# Mutating a minibinder against a bacterial four-helix bundle protein

Target, a four-helix bundle protein from bacteria: MFKFENLKVWQKSLDFIDLIYSLTKNFPKEETFGLTSQTRRASVSVALNIAEGSGKTTNKEFRKFLHDSLGSLRESVTLLIICKRQILISNEQFLKAYAMAEEISKMIYKLGLKIID

Starting binder: SIRALKRRLARFAVKYLREVRGLSEEEARRRVEEIIRSSKNDEEAADALVDLIYELLREKRRQAAS

This is the structural model for those sequences.
């Protein structure tokens, strides 16, 4: 079992990725290399940055990857806003995904405070 | 850049193939190289690697739950 698997934020990031794959599953074919691809890529990067950071030997390196994970999370939210504006997802679906992203953002922030202290 | 992202994803895919499916490093690298080779460009390769990583993460989670 990898060290990062015990992190609540990493577990929540997997729930977020599951939701993104569910939402993008039936996007139009023309979005295969557009919004489908970009949204899935951004969401997976959240989890990968957390996992990679947790394996680093210094807190400075860990903080860098947590910042990168927040960047991927912001990218995911931006893409979800675009998906909602394009009517590819409902407002209810958007609000659910947005709430998960907010929760993960708060968890990353709190984790960053712990490793600074 | 998409090329840098592809390389990073390839590294993670090799790692997870080894940890989740028990592949040797050589077998994992070969599997990842085949995915990259079968892709038309770096963007398709990155997407295929993202999907593989997602499948491996789901499989790992299911193994932990059993």
């Amino acid at each position: 079992m990898f060290k990062f698997e015990n992190l609540k934020v990493w577990q929540k990031s997997l729930d977020f990725i599951d939701l993104i794959y569910s939402l993008t599953k039936n996007f139009p074919k023309e979005e295969t290399f557009g919004l489908t691809s970009q949204t899935r890529r951004a969401s997976v990067s959240v989890a990968l940055n957390i996992a990679e950071g947790s394996g680093k030997t210094t807190n400075k390196e860990f903080r860098k990857f947590l910042h990168d994970s927040l960047g991927s999370l912001r990218e995911s939210v931006t893409l979800l806003i675009i998906c909602k504006r394009q009517i590819l997802i409902s407002n209810e679906q958007f609000l659910k995904a947005y709430a998960m992203a907010e929760e993960i953002s708060k968890m990353i922030y709190k984790l960053g405070l712990k490793i600074i202290d | 850049s998409i090329r840098a992202l592809k390389r990073r994803l390839a590294r993670f895919a090799v790692k997870y193939l080894r940890e989740v499916r028990g592949l040797s490093e050589e077998e994992a690298r070969r599997r990842v190289e085949e995915i990259i080779r079968s892709s038309k460009n770096d963007e398709e390769a990155a997407d295929a690697l993202v999907d593989l990583i997602y499948e491996l993460l789901r499989e790992k989670r299911r193994q932990a739950a059993s």

Every structure here, and every effect of a mutation, is predicted by computer rather than measured.

## V50T

Problem: Briefly, what does V50T do to predicted binding?

Solution: It improves it. In the binder's third helix, T50 packs against target R41 and V44 just as valine does. Threonine keeps the small, branched shape and adds a hydroxyl, which may suit the partly polar surroundings of an arginine, though no new hydrogen bond appears. Binder Y16 and L57 lose contact with target F4 and W10, respectively. This candidate becomes the parent.

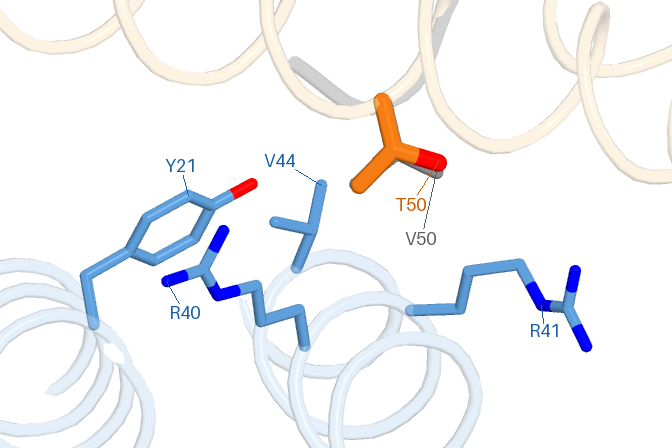
V50T beside target Y21, R40, R41 and V44, with the old side chain gray, the new one orange and target residues blue. Only one of the repeated predictions is pictured each time, with dashes for its possible hydrogen bonds; the text follows the consensus of the predictions, so the two can differ.

## Y54L

Problem: Is Y54L expected to make the binder stickier?

Solution: No, far less sticky. Y54, in the third helix, lies against target I17, D18 and Y21 and hydrogen-bonds to D18. Leucine keeps I17 and Y21 but loses D18 entirely, probably because it is shorter and has no hydroxyl. Binder L57 regains target W10, which does not compensate. The parent stays.

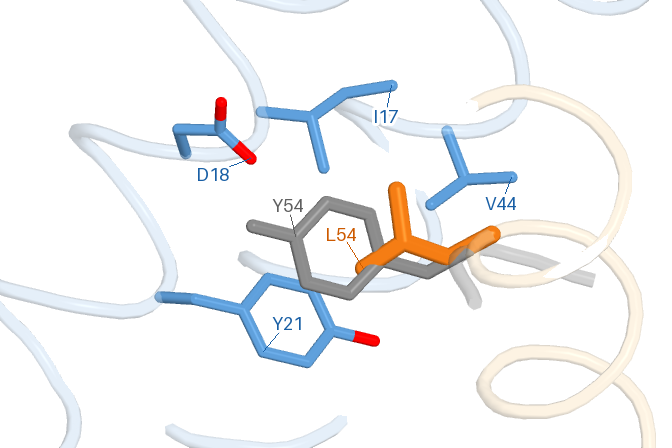
Y54L with target I17, D18, Y21 and V44.

## F12K, E43Q and K60R

Problem: In predicted binding, is the F12K, E43Q and K60R candidate an improvement or a regression?

Solution: An improvement. In the first helix, F12 rests on target L48 and E52, whereas K12 forms a salt bridge with E52. In the third, E43 only grazes target R41, while Q43 packs on target F33 and hydrogen-bonds to S37. R60 lies against target W10, where K60 has no stable partner; arginine's flat, charged end generally suits aromatic rings.

Binder Y16 also gains target L48, while binder R8 gives up its bonds to target N49 and E52. No single mutation can claim the gain, and all three carry forward.

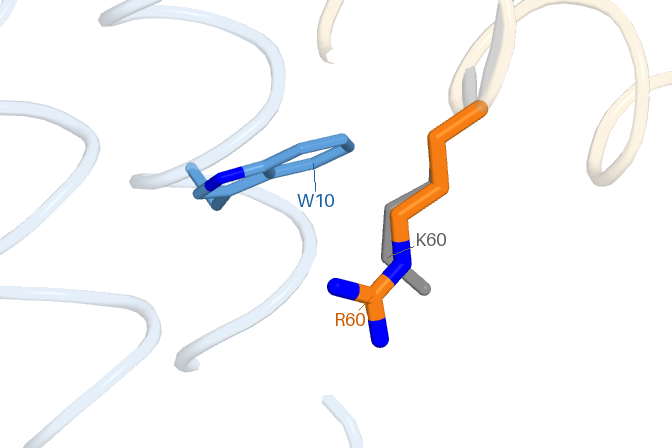
K60R next to target W10.

## T50Y

Problem: Does T50Y raise, lower or preserve predicted binding?

Solution: It lowers it sharply. The parent's T50 sits against target V44, but tyrosine finds no lasting contact, and binder L5 loses target R41. The ring is probably too large for a spot that accommodates valine or threonine. T50 stays.

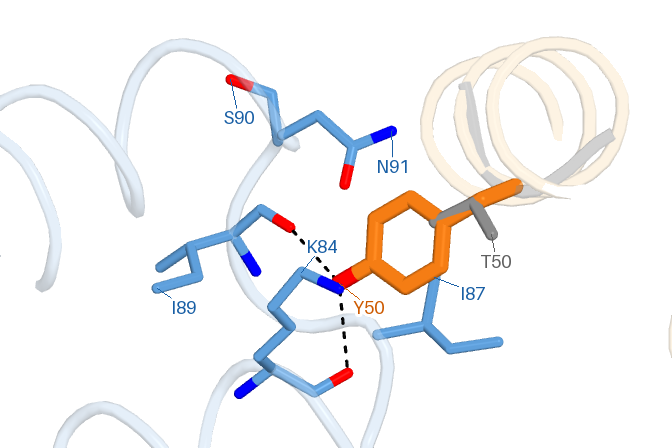
T50Y, with the old binder overlaid on the new pose, near target K84, I87, I89, S90 and N91.

## L57I

Problem: Would swapping the parent for the L57I candidate improve predicted binding?

Solution: No, it is a major setback. L57, in the third helix, touches target L14 and L48, whereas isoleucine touches W10 and L14. Both side chains are hydrophobic and equal in size, so shape is the likely issue: branching nearer the backbone may cost the reach to L48. Leucine is kept.

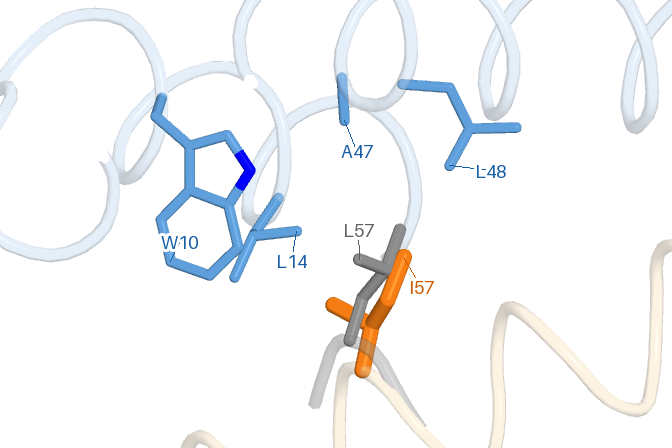
L57I among target W10, L14, A47 and L48.

## D51H and R61I

Problem: How would you describe the predicted impact of D51H with R61I?

Solution: Most likely strongly negative. Both sit in the third helix. D51 hydrogen-bonds to target Y21, which histidine merely brushes. I61 retains arginine's packing on target W10, Q11 and L14 but cannot form its salt bridges to D15 and D18. Binder Q43 gains a hydrogen bond to the backbone of target F33. Either polar loss could explain the drop, and the parent stands.

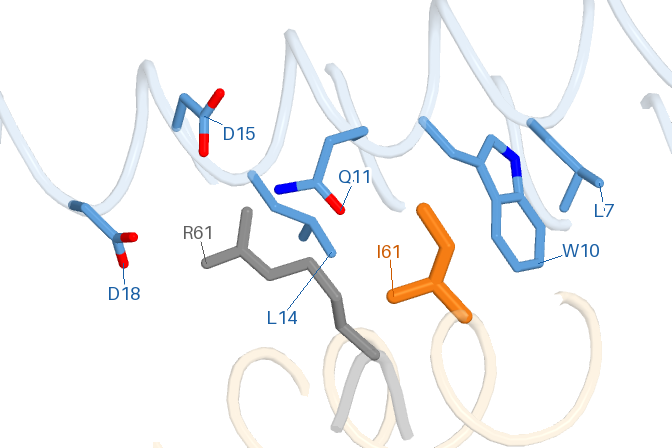
R61I with target L7, W10, Q11, L14, D15 and D18.

## Q43E and T50A

Problem: In short, what do Q43E and T50A do to predicted binding?

Solution: They impair it severely. The parent's Q43 engages target F33 and S37, and its T50 covers target V44. This candidate cannot be placed reliably on the target, so its contacts are unknown. Alanine may leave a gap, but an earlier parent tolerates E43 and the two effects cannot be separated. Neither mutation is kept.

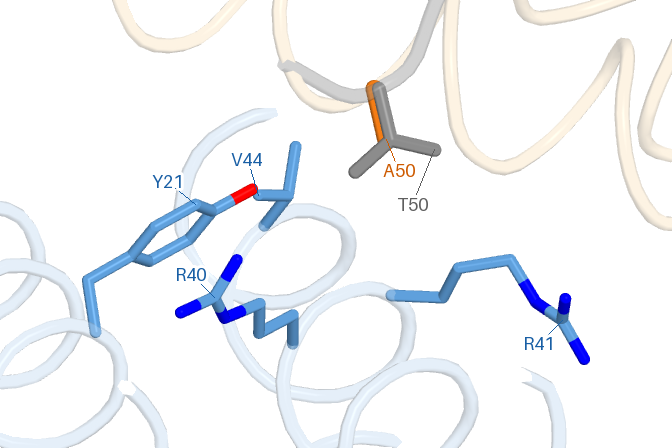
T50A with target Y21, R40, R41 and V44.

## K12N, T50I and Y54V

Problem: Should K12N, T50I and Y54V together make the binder stickier?

Solution: No, it is predicted to be much less sticky. N12 loses lysine's salt bridge to target E52 and only skims E52 and L48. I50 keeps target V44 and adds R41, while binder R8 recovers its hydrogen bond to target N49. V54 holds target I17 and Y21 but loses D18. That echoes Y54L and makes position 54 a suspect, although the other mutations may contribute. The parent is unchanged.

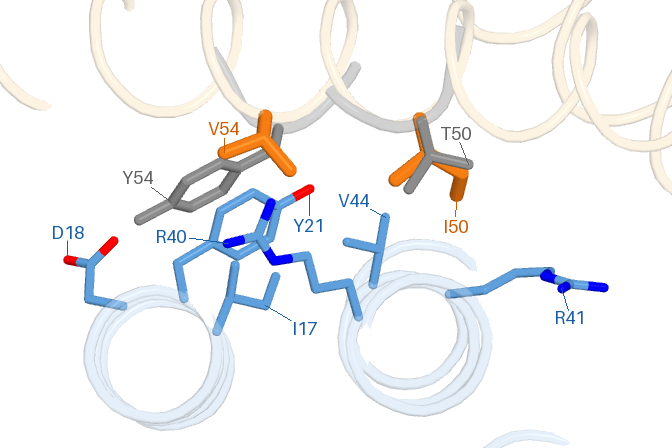
Y54V and T50I with target I17, D18, Y21, R40, R41 and V44.

## T50A, R60K and Q63R

Problem: Is the T50A, R60K and Q63R candidate a predicted improvement or a regression in binding?

Solution: A large regression. In the parent, T50 meets target V44, R60 meets target W10, and Q63, further along the third helix, has no consistent partner. The candidate has no trustworthy bound position, so contacts cannot explain the result. Both candidates carrying T50A share this problem, which casts suspicion on alanine without isolating it. The parent remains.

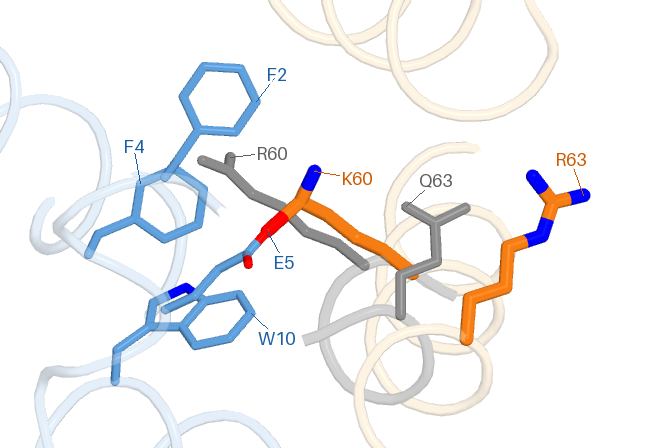
R60K and Q63R with target F2, F4, E5 and W10.

## Y54R and R61Q

Problem: Indicate whether Y54R with R61Q raises, lowers or preserves predicted binding.

Solution: The pair lowers it greatly. R54 keeps target I17 and Y21, trading tyrosine's packing and hydrogen bond at D18 for a salt bridge. Q61 still touches target W10 and L14 but loses Q11 and arginine's salt bridges to D15 and D18. Binder K15 gains a salt bridge to target E52. The new charge pairs apparently cannot replace what Y54 and R61 provide together, so both residues stay.

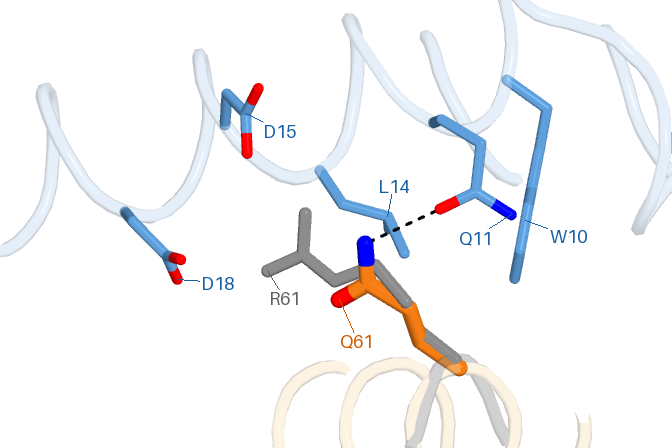
R61Q with target W10, Q11, L14, D15 and D18.

## A46D and L57Q

Problem: Would replacing the parent with the A46D and L57Q candidate improve predicted binding?

Solution: No, it is a serious setback. The parent's A46, in the third helix, hardly reaches target R41, while L57 nestles against target L14 and L48. The candidate's placement is too uncertain to read new contacts. A polar amide plausibly fits badly between two leucines, but the added aspartate could also be responsible. Both mutations are dropped.

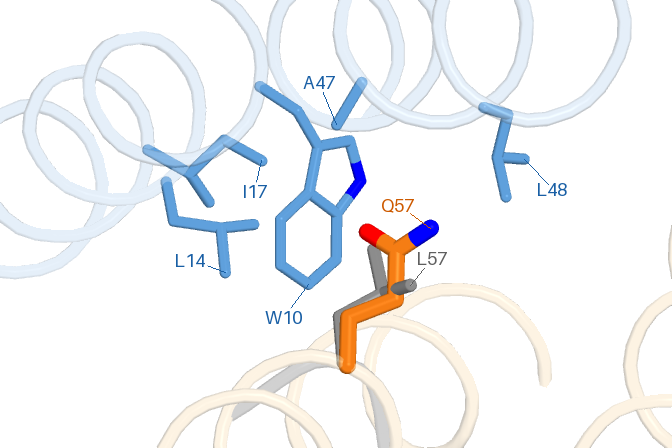
L57Q, overlaid on the parent's pose, with target W10, L14, I17, A47 and L48.

## L5I and I53L

Problem: What is the expected impact of L5I and I53L on binding?

Solution: Positive, most likely. Position 5, in the first helix, packs on target R41 before and after, and position 53, in the third, likewise stays on target L48. These unchanged partners do not explain the gain. Different branching may give a snugger fit at either site. This candidate becomes the parent.

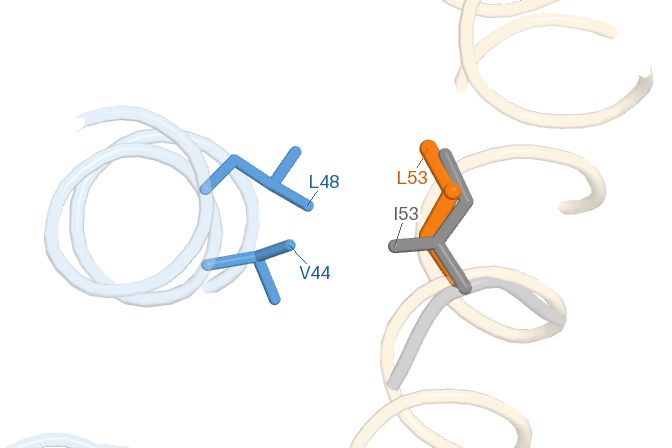
I53L beside target V44 and L48.

## K6R

Problem: What does K6R do to predicted binding?

Solution: It has essentially no effect. Neither lysine nor arginine makes a lasting target contact from this first-helix position, and the charge is conserved, so the target probably sees little difference. The parent keeps K6.

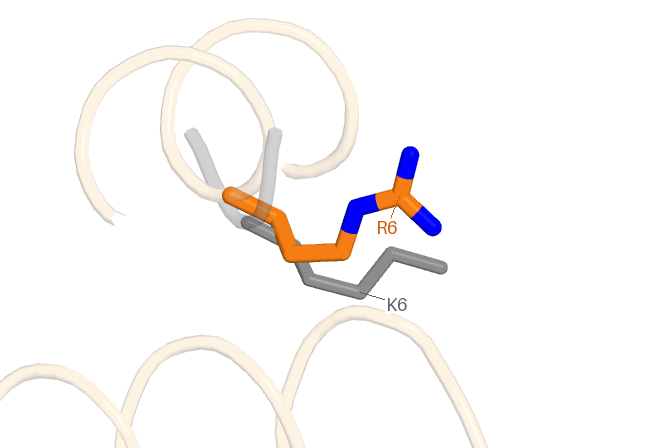
K6R, with no target residue near enough to draw.

## Y16M and A64L

Problem: Are Y16M and A64L predicted to make the binder stickier?

Solution: Yes, stickier. In the first helix, Y16 packs on target L48, which methionine only grazes. Near the end of the third helix, A64 touches target E5, whereas leucine reaches the rings of target F2 and W10. That hydrophobic packing is a plausible source of the gain, though it is not tested alone. Binder R61 loses target Q11, and binder K15 comes near the similarly charged target K56. Both mutations carry forward.

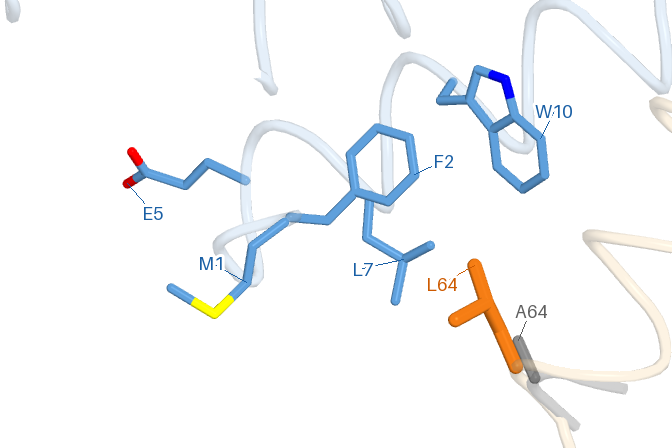
A64L with target M1, F2, E5, L7 and W10.

## L9M

Problem: In predicted binding, is L9M an improvement or a regression over the parent?

Solution: Neither; it performs on par. In the first helix, L9 scarcely meets target R41, while the longer methionine packs against it. Binder D47 meanwhile loses contact with target F33, so the changes may offset each other. L9 stays.

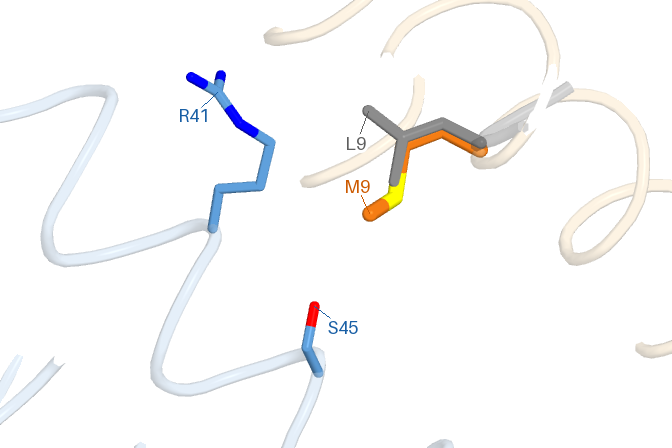
L9M beside target R41 and S45.

## Y54H and L64A

Problem: Do Y54H and L64A raise, lower or preserve predicted binding?

Solution: They lower it steeply. H54 retains target I17, Y21 and the hydrogen bond to D18, but loses tyrosine's packing on D18. A64 leaves target F2 and W10 for M1 and E5. Binder K15 loses both its salt bridge to target E52 and its proximity to K56. Either smaller side chain could be costly, and keeping the hydrogen bond is not enough to protect this candidate. The parent stands.

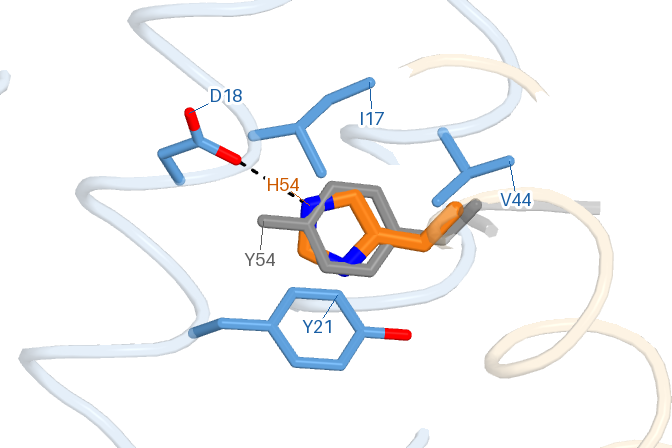
Y54H with target I17, D18, Y21 and V44.

## The resulting design

The best design overall: SIRAIKRRLARKAVKMLREVRGLSEEEARRRVEEIIRSSKNDQEAADALTDLLYELLRERRRQLAS

It carries L5I, F12K, Y16M, E43Q, V50T, I53L, K60R and A64L. Its interface is modelled with confidence, and it is predicted to bind far better than the starting binder.

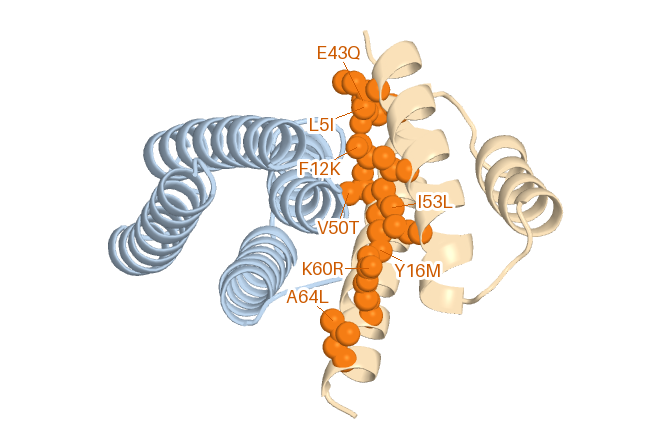
The whole final complex, with the target pale blue, the binder pale orange and side chains that differ from the start as orange spheres.

## What this target wants

The predictions favor an interface carried by the binder's third helix. Single mutations give the clearest guidance: a small, branched threonine at 50 against target R41 and V44, tyrosine at 54 across target I17, D18 and Y21, and leucine at 57 against target L14 and L48.

Support for the rest comes from combined mutations and modelled contacts. Binder L53 covers target L48, while binder R60, R61 and L64 gather around target W10, with L64 also reaching F2. Polar partners flank this packing: binder Q43 and D47 bond to target S37, binder D47 to target R41, binder D51 to target Y21, and binder R61 to target D15. From the first helix, I5 packs on target R41, and K12 and K15 pair with target E52.

The predictions argue against a bulky ring at 50, leucine at 54 and isoleucine at 57. Less certainly, they disfavor alanine at 50, the other replacements tried for Y54, a polar residue at 57, and removing the charge at 61.